The binder covers a mostly helical face of an anti-sigma factor antagonist from Bacillota. Leucines, a phenylalanine and an isoleucine give this surface a hydrophobic middle, with a methionine to one side and an arginine and lysines along its border. All structures here are computed, and every statement about binding rests on a prediction for the modelled interface, with nothing measured.

The target sequence: MNVTERTVGDIAIVAIEGRLDANTSGVLEGTFVQLVEQGRTKFIFNLSKLDYVSSAGLRILLVAAKKMKALKGSLALIEMTDNVREVFDMSGFSAIFSIYATEAEATQALSE

The starting design, a minibinder of 79 residues: SLSHAEIAQIILRKIQKVLTKAENIQTEKEKEATINEFFEVIPMNLDAVPRARADGEVDVGMVRKISELHRQSLIILNN

The predicted pose of the binder on its target:
Amino acid sequence: MNVTERTVGDIAIVAIEGRLDANTSGVLEGTFVQLVEQGRTKFIFNLSKLDYVSSAGLRILLVAAKKMKALKGSLALIEMTDNVREVFDMSGFSAIFSIYATEAEATQALSE
Amino acid sequence: SLSHAEIAQIILRKIQKVLTKAENIQTEKEKEATINEFFEVIPMNLDAVPRARADGEVDVGMVRKISELHRQSLIILNN
Repeated sequence: MNVTERTVGDIAIVAIEGRLDANTSGVLEGTFVQLVEQGRTKFIFNLSKLDYVSSAGLRILLVAAKKMKALKGSLALIEMTDNVREVFDMSGFSAIFSIYATEAEATQALSE
Repeated sequence: SLSHAEIAQIILRKIQKVLTKAENIQTEKEKEATINEFFEVIPMNLDAVPRARADGEVDVGMVRKISELHRQSLIILNN
């Protein structure tokens, strides 16, 4: 699993590639925590190359959502694949995230 | 061994219990325990319910009910 980060304005865009599960979720969590410690409060998680998410992966996403809520920050998800979207729908996760098809849509929403 | 339909019924009961617990959370310890229980049910749902639906052992109404209970539980747990 690879996690990369870039910045657009005050938004951290975190791309997640491969599988998000118990063995790999620490990489995403570590990156996220480091960015939060640097003062970042606006995030986009790009899921376009995310092939698989387990229950443990979903749990890390919930931790991130709750952290952003506590900081009065923002977290959006973009470019979700059909397989991952189905997991989100079945697990109820679609209801608690702001989900957009594109980075442009998410950037506009978080800039308001 | 249990059929896919029997497993789906177990999942329904487990997530109904999680929702009831979520609605009655009074402490952070209870919230944490309920979150743990919520995530214990998810792998069973993701594995067994689609198979039971594909085999015709449960109808779309059962699948929607299980997903709706997950959704209601998570909304409370995310607060």

The binder meets the target through its second and third helices. From the second, F39 lies among target S55, L58, R59, L62 and F93, while L46 reaches target V87 and M90. From the third, L74 rests against target L62, G92, F93 and I96, and the end of the chain hydrogen-bonds to target K66 and K69. All mutations are in the binder, and each mutant is built from and compared with the incumbent, the best design so far.

The first mutant, F to L at position 39 with N to L at position 78, scores far below the starting design. L39 retains only target R59, giving up the hydrophobic residues that the ring covers. L78 touches target A65, K66 and I96 but loses the backbone hydrogen bond to K69. Either change could be costly.

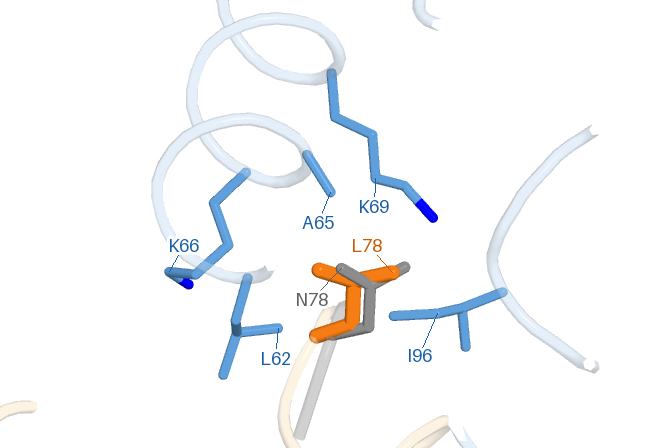
N to L at position 78, with the old side chain gray, the new one orange and target L62, A65, K66, K69 and I96 blue. The close-ups each come from a single predicted structure, whose polar contacts are dashed; only those that persist from model to model count as bonds in the text.

L to V at position 46 and N to Y at position 79 give a much poorer predicted binder. The shorter valine reaches target V87 but no longer M90. Y79 keeps a hydrogen bond to target K69 while losing the backbone bond to K66, so both helices' ends of the interface give something up.

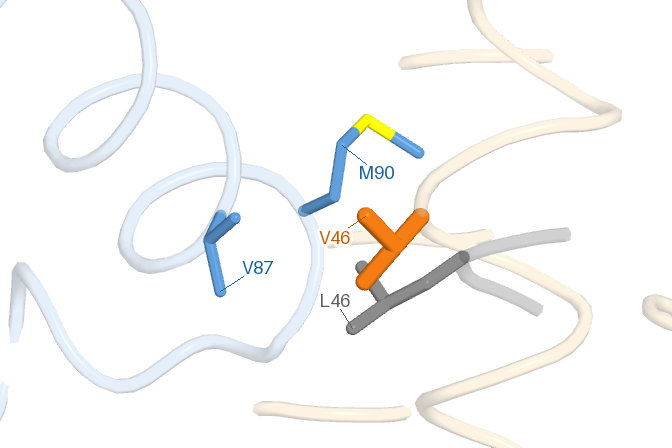
L to V at position 46, beside target V87 and M90.

With F to Y at position 39 and N to L at position 78, the design again scores far below the incumbent. It cannot be placed reliably on the target, so there are no new contacts to read. Burying a hydroxyl in the hydrophobic middle is one possible penalty.

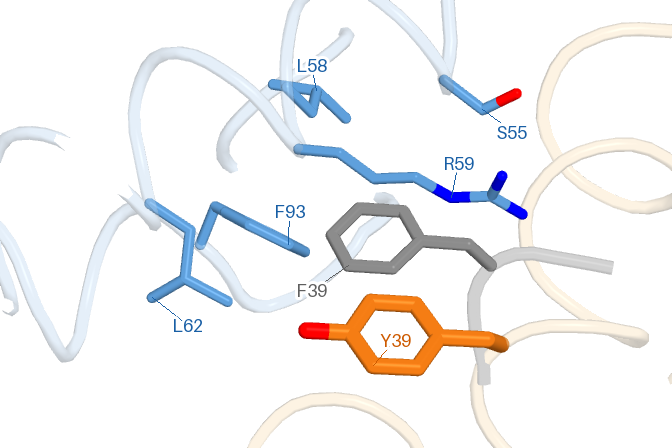
F to Y at position 39, among target S55, L58, R59, L62 and F93.

Changing F to Y at position 38 and F to E at position 39 yields a far poorer predicted binder, with no dependable binding geometry. Both original rings touch target F93. A carboxylate is expensive to strip of water, and probably suits this patch badly even with target R59 nearby.

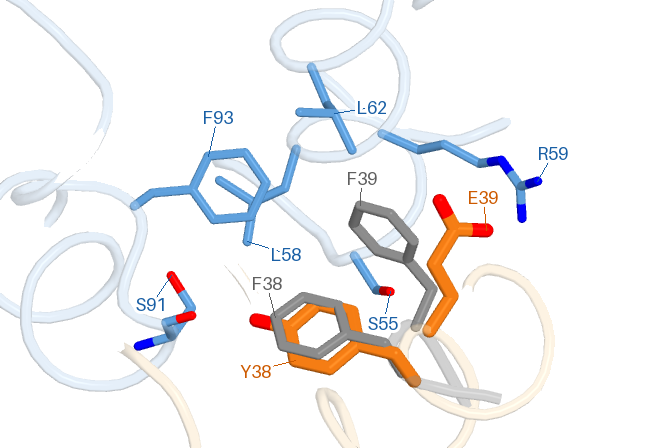
F to E at position 39 and F to Y at position 38, laid onto the incumbent's pose near target L58, R59, L62 and F93.

I to S at position 42, paired with R to I at position 71, scores far below the incumbent and leaves the pose uncertain. I42 normally sits against target S55, L58 and S91, and R71 against target A95. Serine may be too small and polar to stand in for isoleucine, though its effect is not isolated.

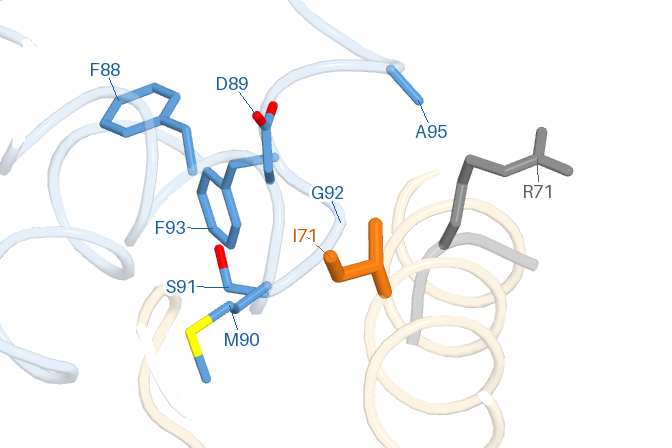
R to I at position 71, superimposed on the incumbent's pose near target G92, F93 and A95.

A mutant carrying K to W at position 31 and I to Y at position 42 is a much poorer predicted binder. W31 replaces a like charge near target K66 with contacts to V63 and K66. Y42 still meets target L58 and S91, but binder P43, N45 and L46 lose their links to target S55, M90 and V87, respectively. The bulky ring may be displacing this stretch of helix.

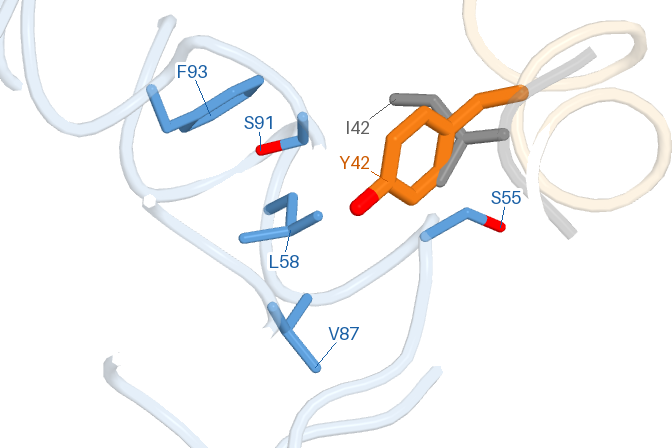
I to Y at position 42, with target S55, L58, V87, S91 and F93.

I to Y at position 35 plus H to N at position 70 scores below the incumbent. Y35 lies against target R59 and L62, where isoleucine only grazes R59, and N70 adds a hydrogen bond to the backbone of target M90. However, binder N45 loses its own bond to that backbone and I42 leaves target L58, which may outweigh the gains.

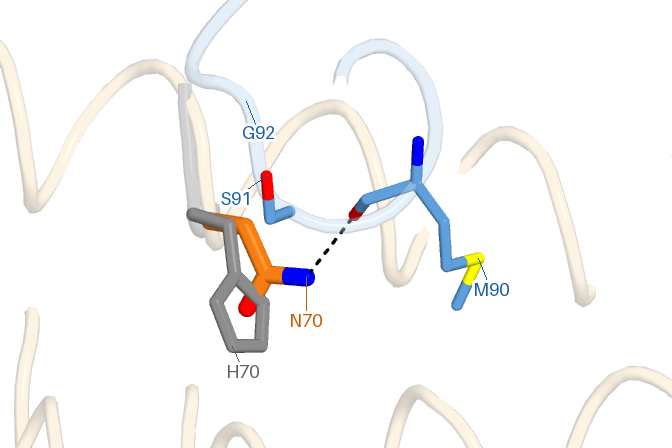
H to N at position 70, next to target M90, S91 and G92.

Combining I to T at position 42 with N to M at position 78 makes a poorer predicted binder. Methionine adds contact with target A65 and K66, but threonine keeps only target S55, and binder L74 parts from target L62. Thinner coverage of the hydrophobic middle is a plausible cause.

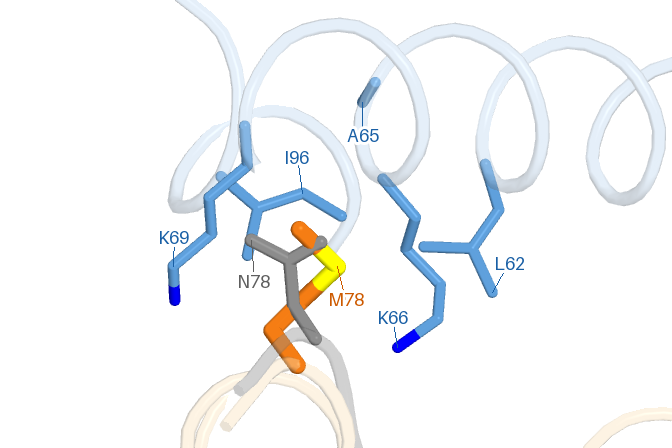
N to M at position 78, among target L62, A65, K66, K69 and I96.

K to Q at position 31 with N to D at position 78 also scores below the incumbent. The charges look favorable: Q31 removes the repulsion from target K66, and D78 forms a salt bridge with target K69. Yet binder N79 loses its hydrogen bond to that lysine, and the carboxylate lies against target L62 and I96, perhaps at a cost in solvation.

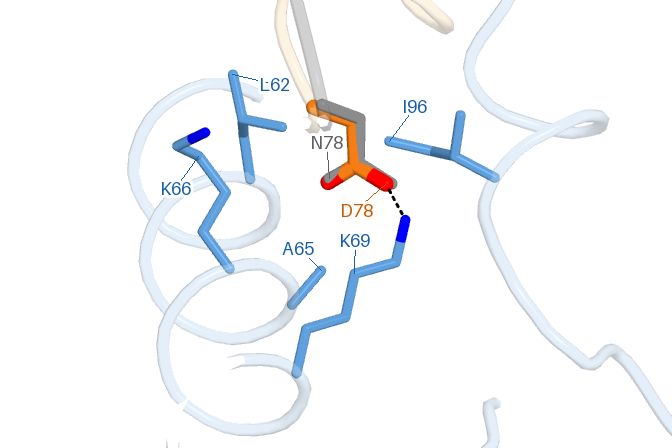
N to D at position 78, near target L62, K66, K69 and I96.

After N to Q at position 36 and N to W at position 78, the design is a poorer predicted binder. Q36 preserves the hydrogen bond to target R59, and W78 spreads over target L62, A65, K66, K69 and I96. Binder L74 loses target G92 and L77 loses its backbone bond to target K66, suggesting that the large indole unsettles its neighbors.

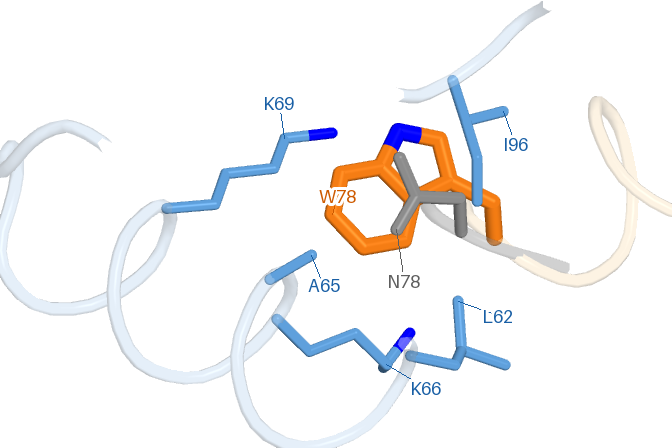
N to W at position 78, with target L62, A65, K66, K69 and I96.

I to L at position 42 and N to Y at position 78 together score above the starting design, and this mutant becomes the incumbent. L42 keeps target S55 and S91 but not L58. Y78 reaches the same residues as tryptophan, while the neighboring contacts survive. Binder S67 also gains contact and a hydrogen bond with target M90, and R71 reaches target G92. Tyrosine may seat the third helix better, although the two mutations cannot be credited separately.

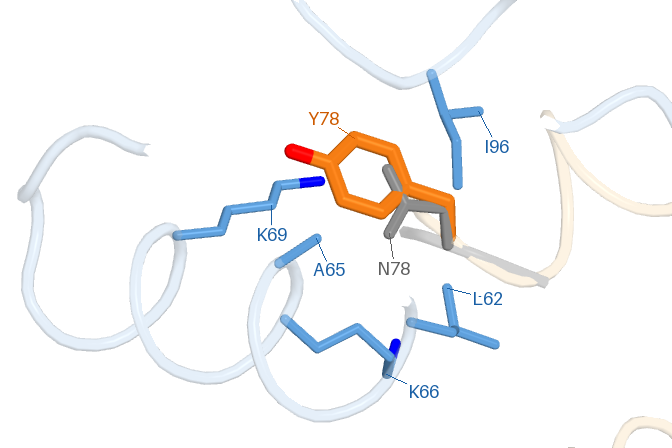
N to Y at position 78, beside target L62, A65, K66, K69 and I96.

K to E at position 31 with I to K at position 75 gives a far poorer predicted binder than the new incumbent. E31 turns repulsion from target K66 into a salt bridge, and K75 still touches target A95, but binder S67 loses its hold on target M90. These contacts hardly explain so large a drop; a charge beside nonpolar A95 may contribute.

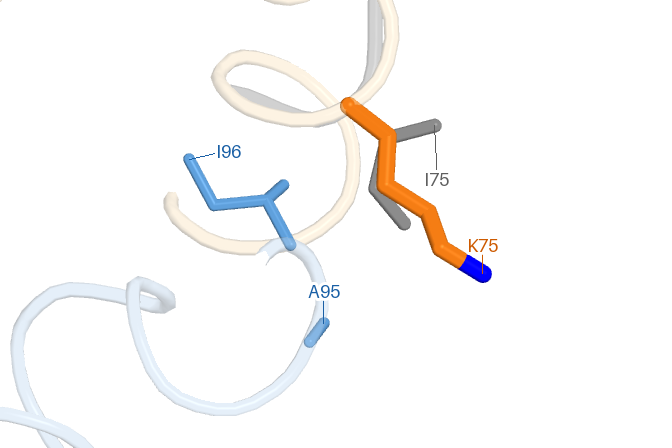
I to K at position 75, next to target A95 and I96.

The pairing of F to L at position 39 and R to E at position 71 scores below the incumbent. Leucine again keeps only target R59, abandoning L58, L62 and F93, while E71 retains target A95 but loses G92. The same retreat in two backgrounds suggests that position 39 needs the reach of its ring.

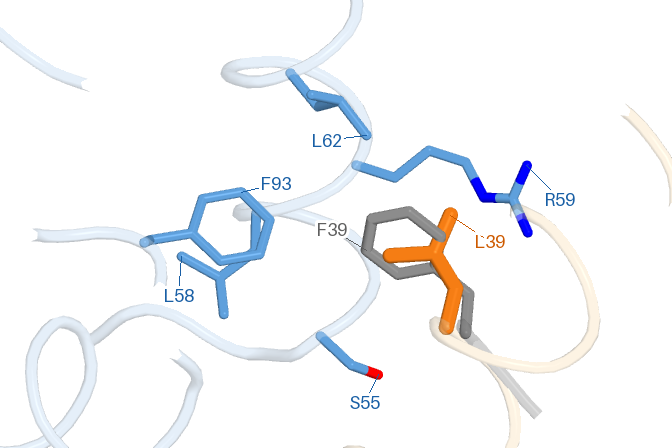
F to L at position 39, with target S55, L58, R59, L62 and F93.

N to D at position 36 and L to I at position 74 leave predicted binding about unchanged, and the incumbent stays. The hydrogen bond to target R59 becomes a salt bridge, and I74 touches the same residues as leucine. Water may compete well enough for the charges that pairing them brings little.

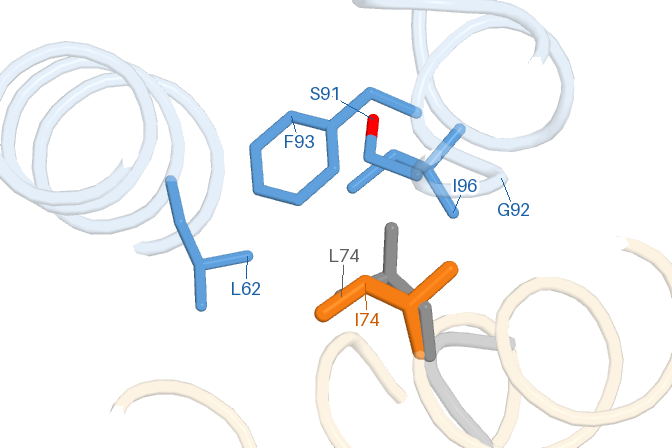
L to I at position 74, among target L62, G92, F93 and I96.

P to S at position 43 with H to F at position 70 makes a better predicted binder, and both mutations are carried forward. S43 largely withdraws from target S55, while F70, like histidine, rests on target S91. Binder V49 now meets target M90 as N45 and P50 let go of it, and binder R53 forms a salt bridge with target E86. Removing a proline may let the helix settle differently, or the less polar ring may fit better.

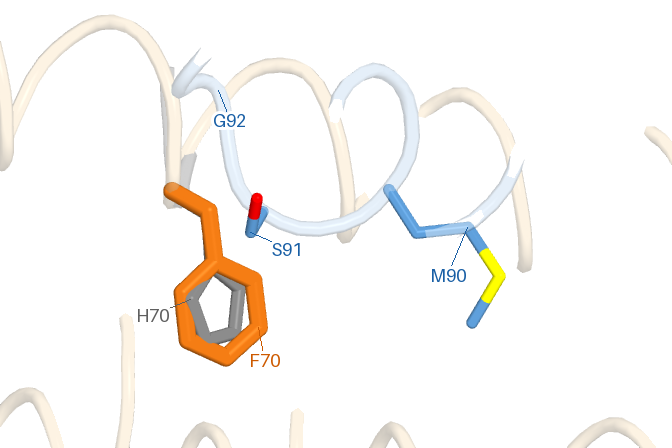
H to F at position 70, beside target M90, S91 and G92.

With F to T at position 70 and L to W at position 77, the mutant scores below the incumbent. T70 still touches target S91, though with a smaller side chain. W77 only brushes target K66, and its backbone hydrogen bond is gone. Losing either the ring or that bond could account for the decline.

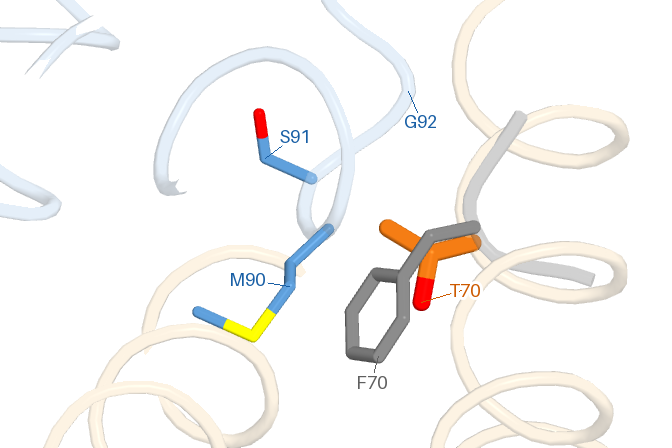
F to T at position 70, near target M90, S91 and G92.

K to M at position 31 and L to M at position 42 score roughly level with the incumbent and are not kept. M31 removes the like charge near target K66, and M42 extends to target L58. Contacts around target S55 and M90 are both gained and lost, in what seems an even exchange.

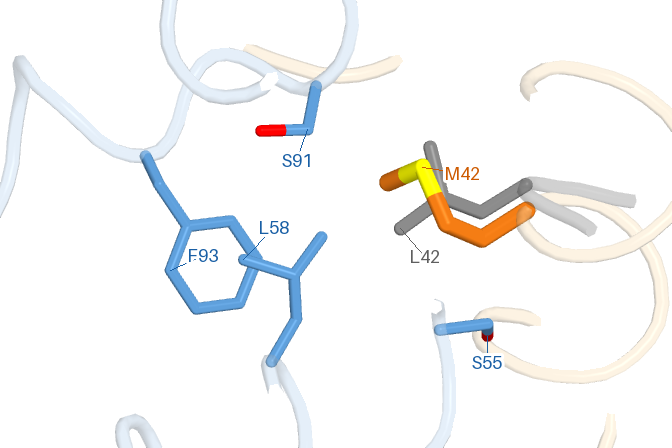
L to M at position 42, with target S55, L58, S91 and F93.

N to F at position 45 plus L to I at position 74 scores above the incumbent and replaces it. F45 lies against target M90, which asparagine scarcely reaches, and binder F38 regains target F93. Because I74 keeps leucine's contacts and appears earlier in a neutral mutant, the ring against methionine is the likelier source of the gain, though it is not tested alone.

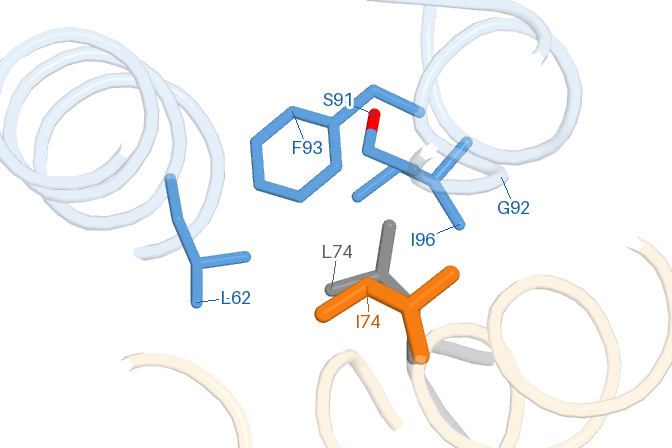
L to I at position 74, beside target L62, G92, F93 and I96.

F to L at position 45 with R to K at position 53 is about as good a predicted binder as the incumbent, which is retained. L45 still touches target M90, and K53 preserves the salt bridge to target E86. Nonpolar character and positive charge appear to matter more here than the exact side chains.

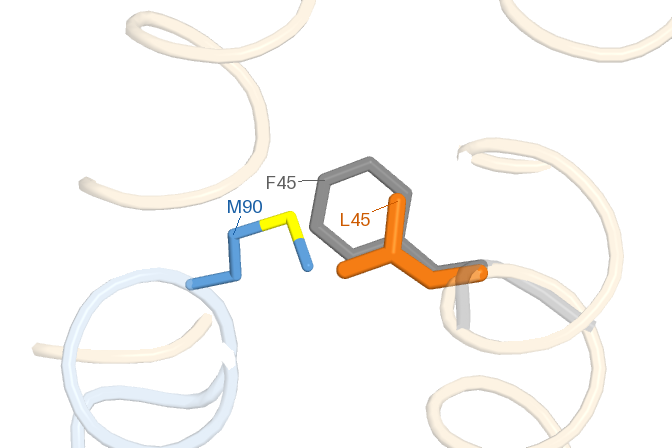
F to L at position 45, next to target M90.

The best design overall scores far above the start and has a confidently predicted interface. It differs from the start by carrying L42, S43, F45, F70, I74 and Y78.

Its sequence: SLSHAEIAQIILRKIQKVLTKAENIQTEKEKEATINEFFEVLSMFLDAVPRARADGEVDVGMVRKISELFRQSIIILYN

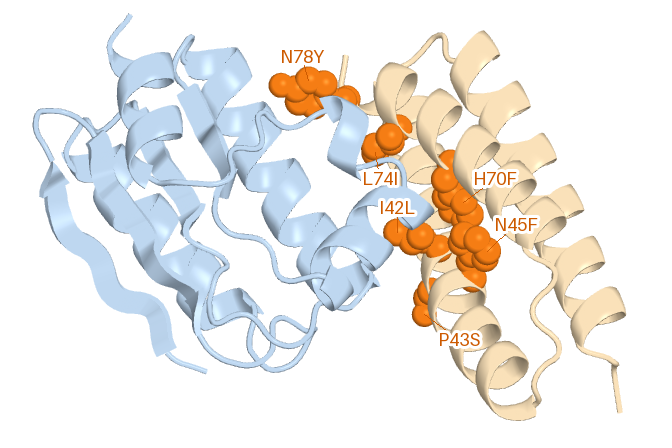
The whole final complex, with the target pale blue, the binder pale orange and the side chains that differ from the start as orange spheres.

The predictions favor a binder that covers this face with nonpolar side chains of well-matched size. In the middle, that means phenylalanine at position 39 against target L58, L62 and F93, a medium-sized hydrophobic residue at 42, and leucine or isoleucine at 74. Target M90 is best surrounded by phenylalanine or leucine at position 45, together with binder L46 and V49. Phenylalanine at 70 suits target S91, and tyrosine at 78 spans target L62, I96 and the bordering lysines. At the rim, the favored designs keep a positive residue at 53 for target E86 and a hydrogen-bonding partner at 36 for target R59.

Since the mutations come in pairs, the cautions are inferences. The predictions argue against replacing binder F39, putting a small polar residue or a bulky ring at 42, shortening 46 or 70, charging 75, and crowding the chain end with tryptophan. They give little reason to trade any of this close nonpolar fit for an extra salt bridge to the target's basic border.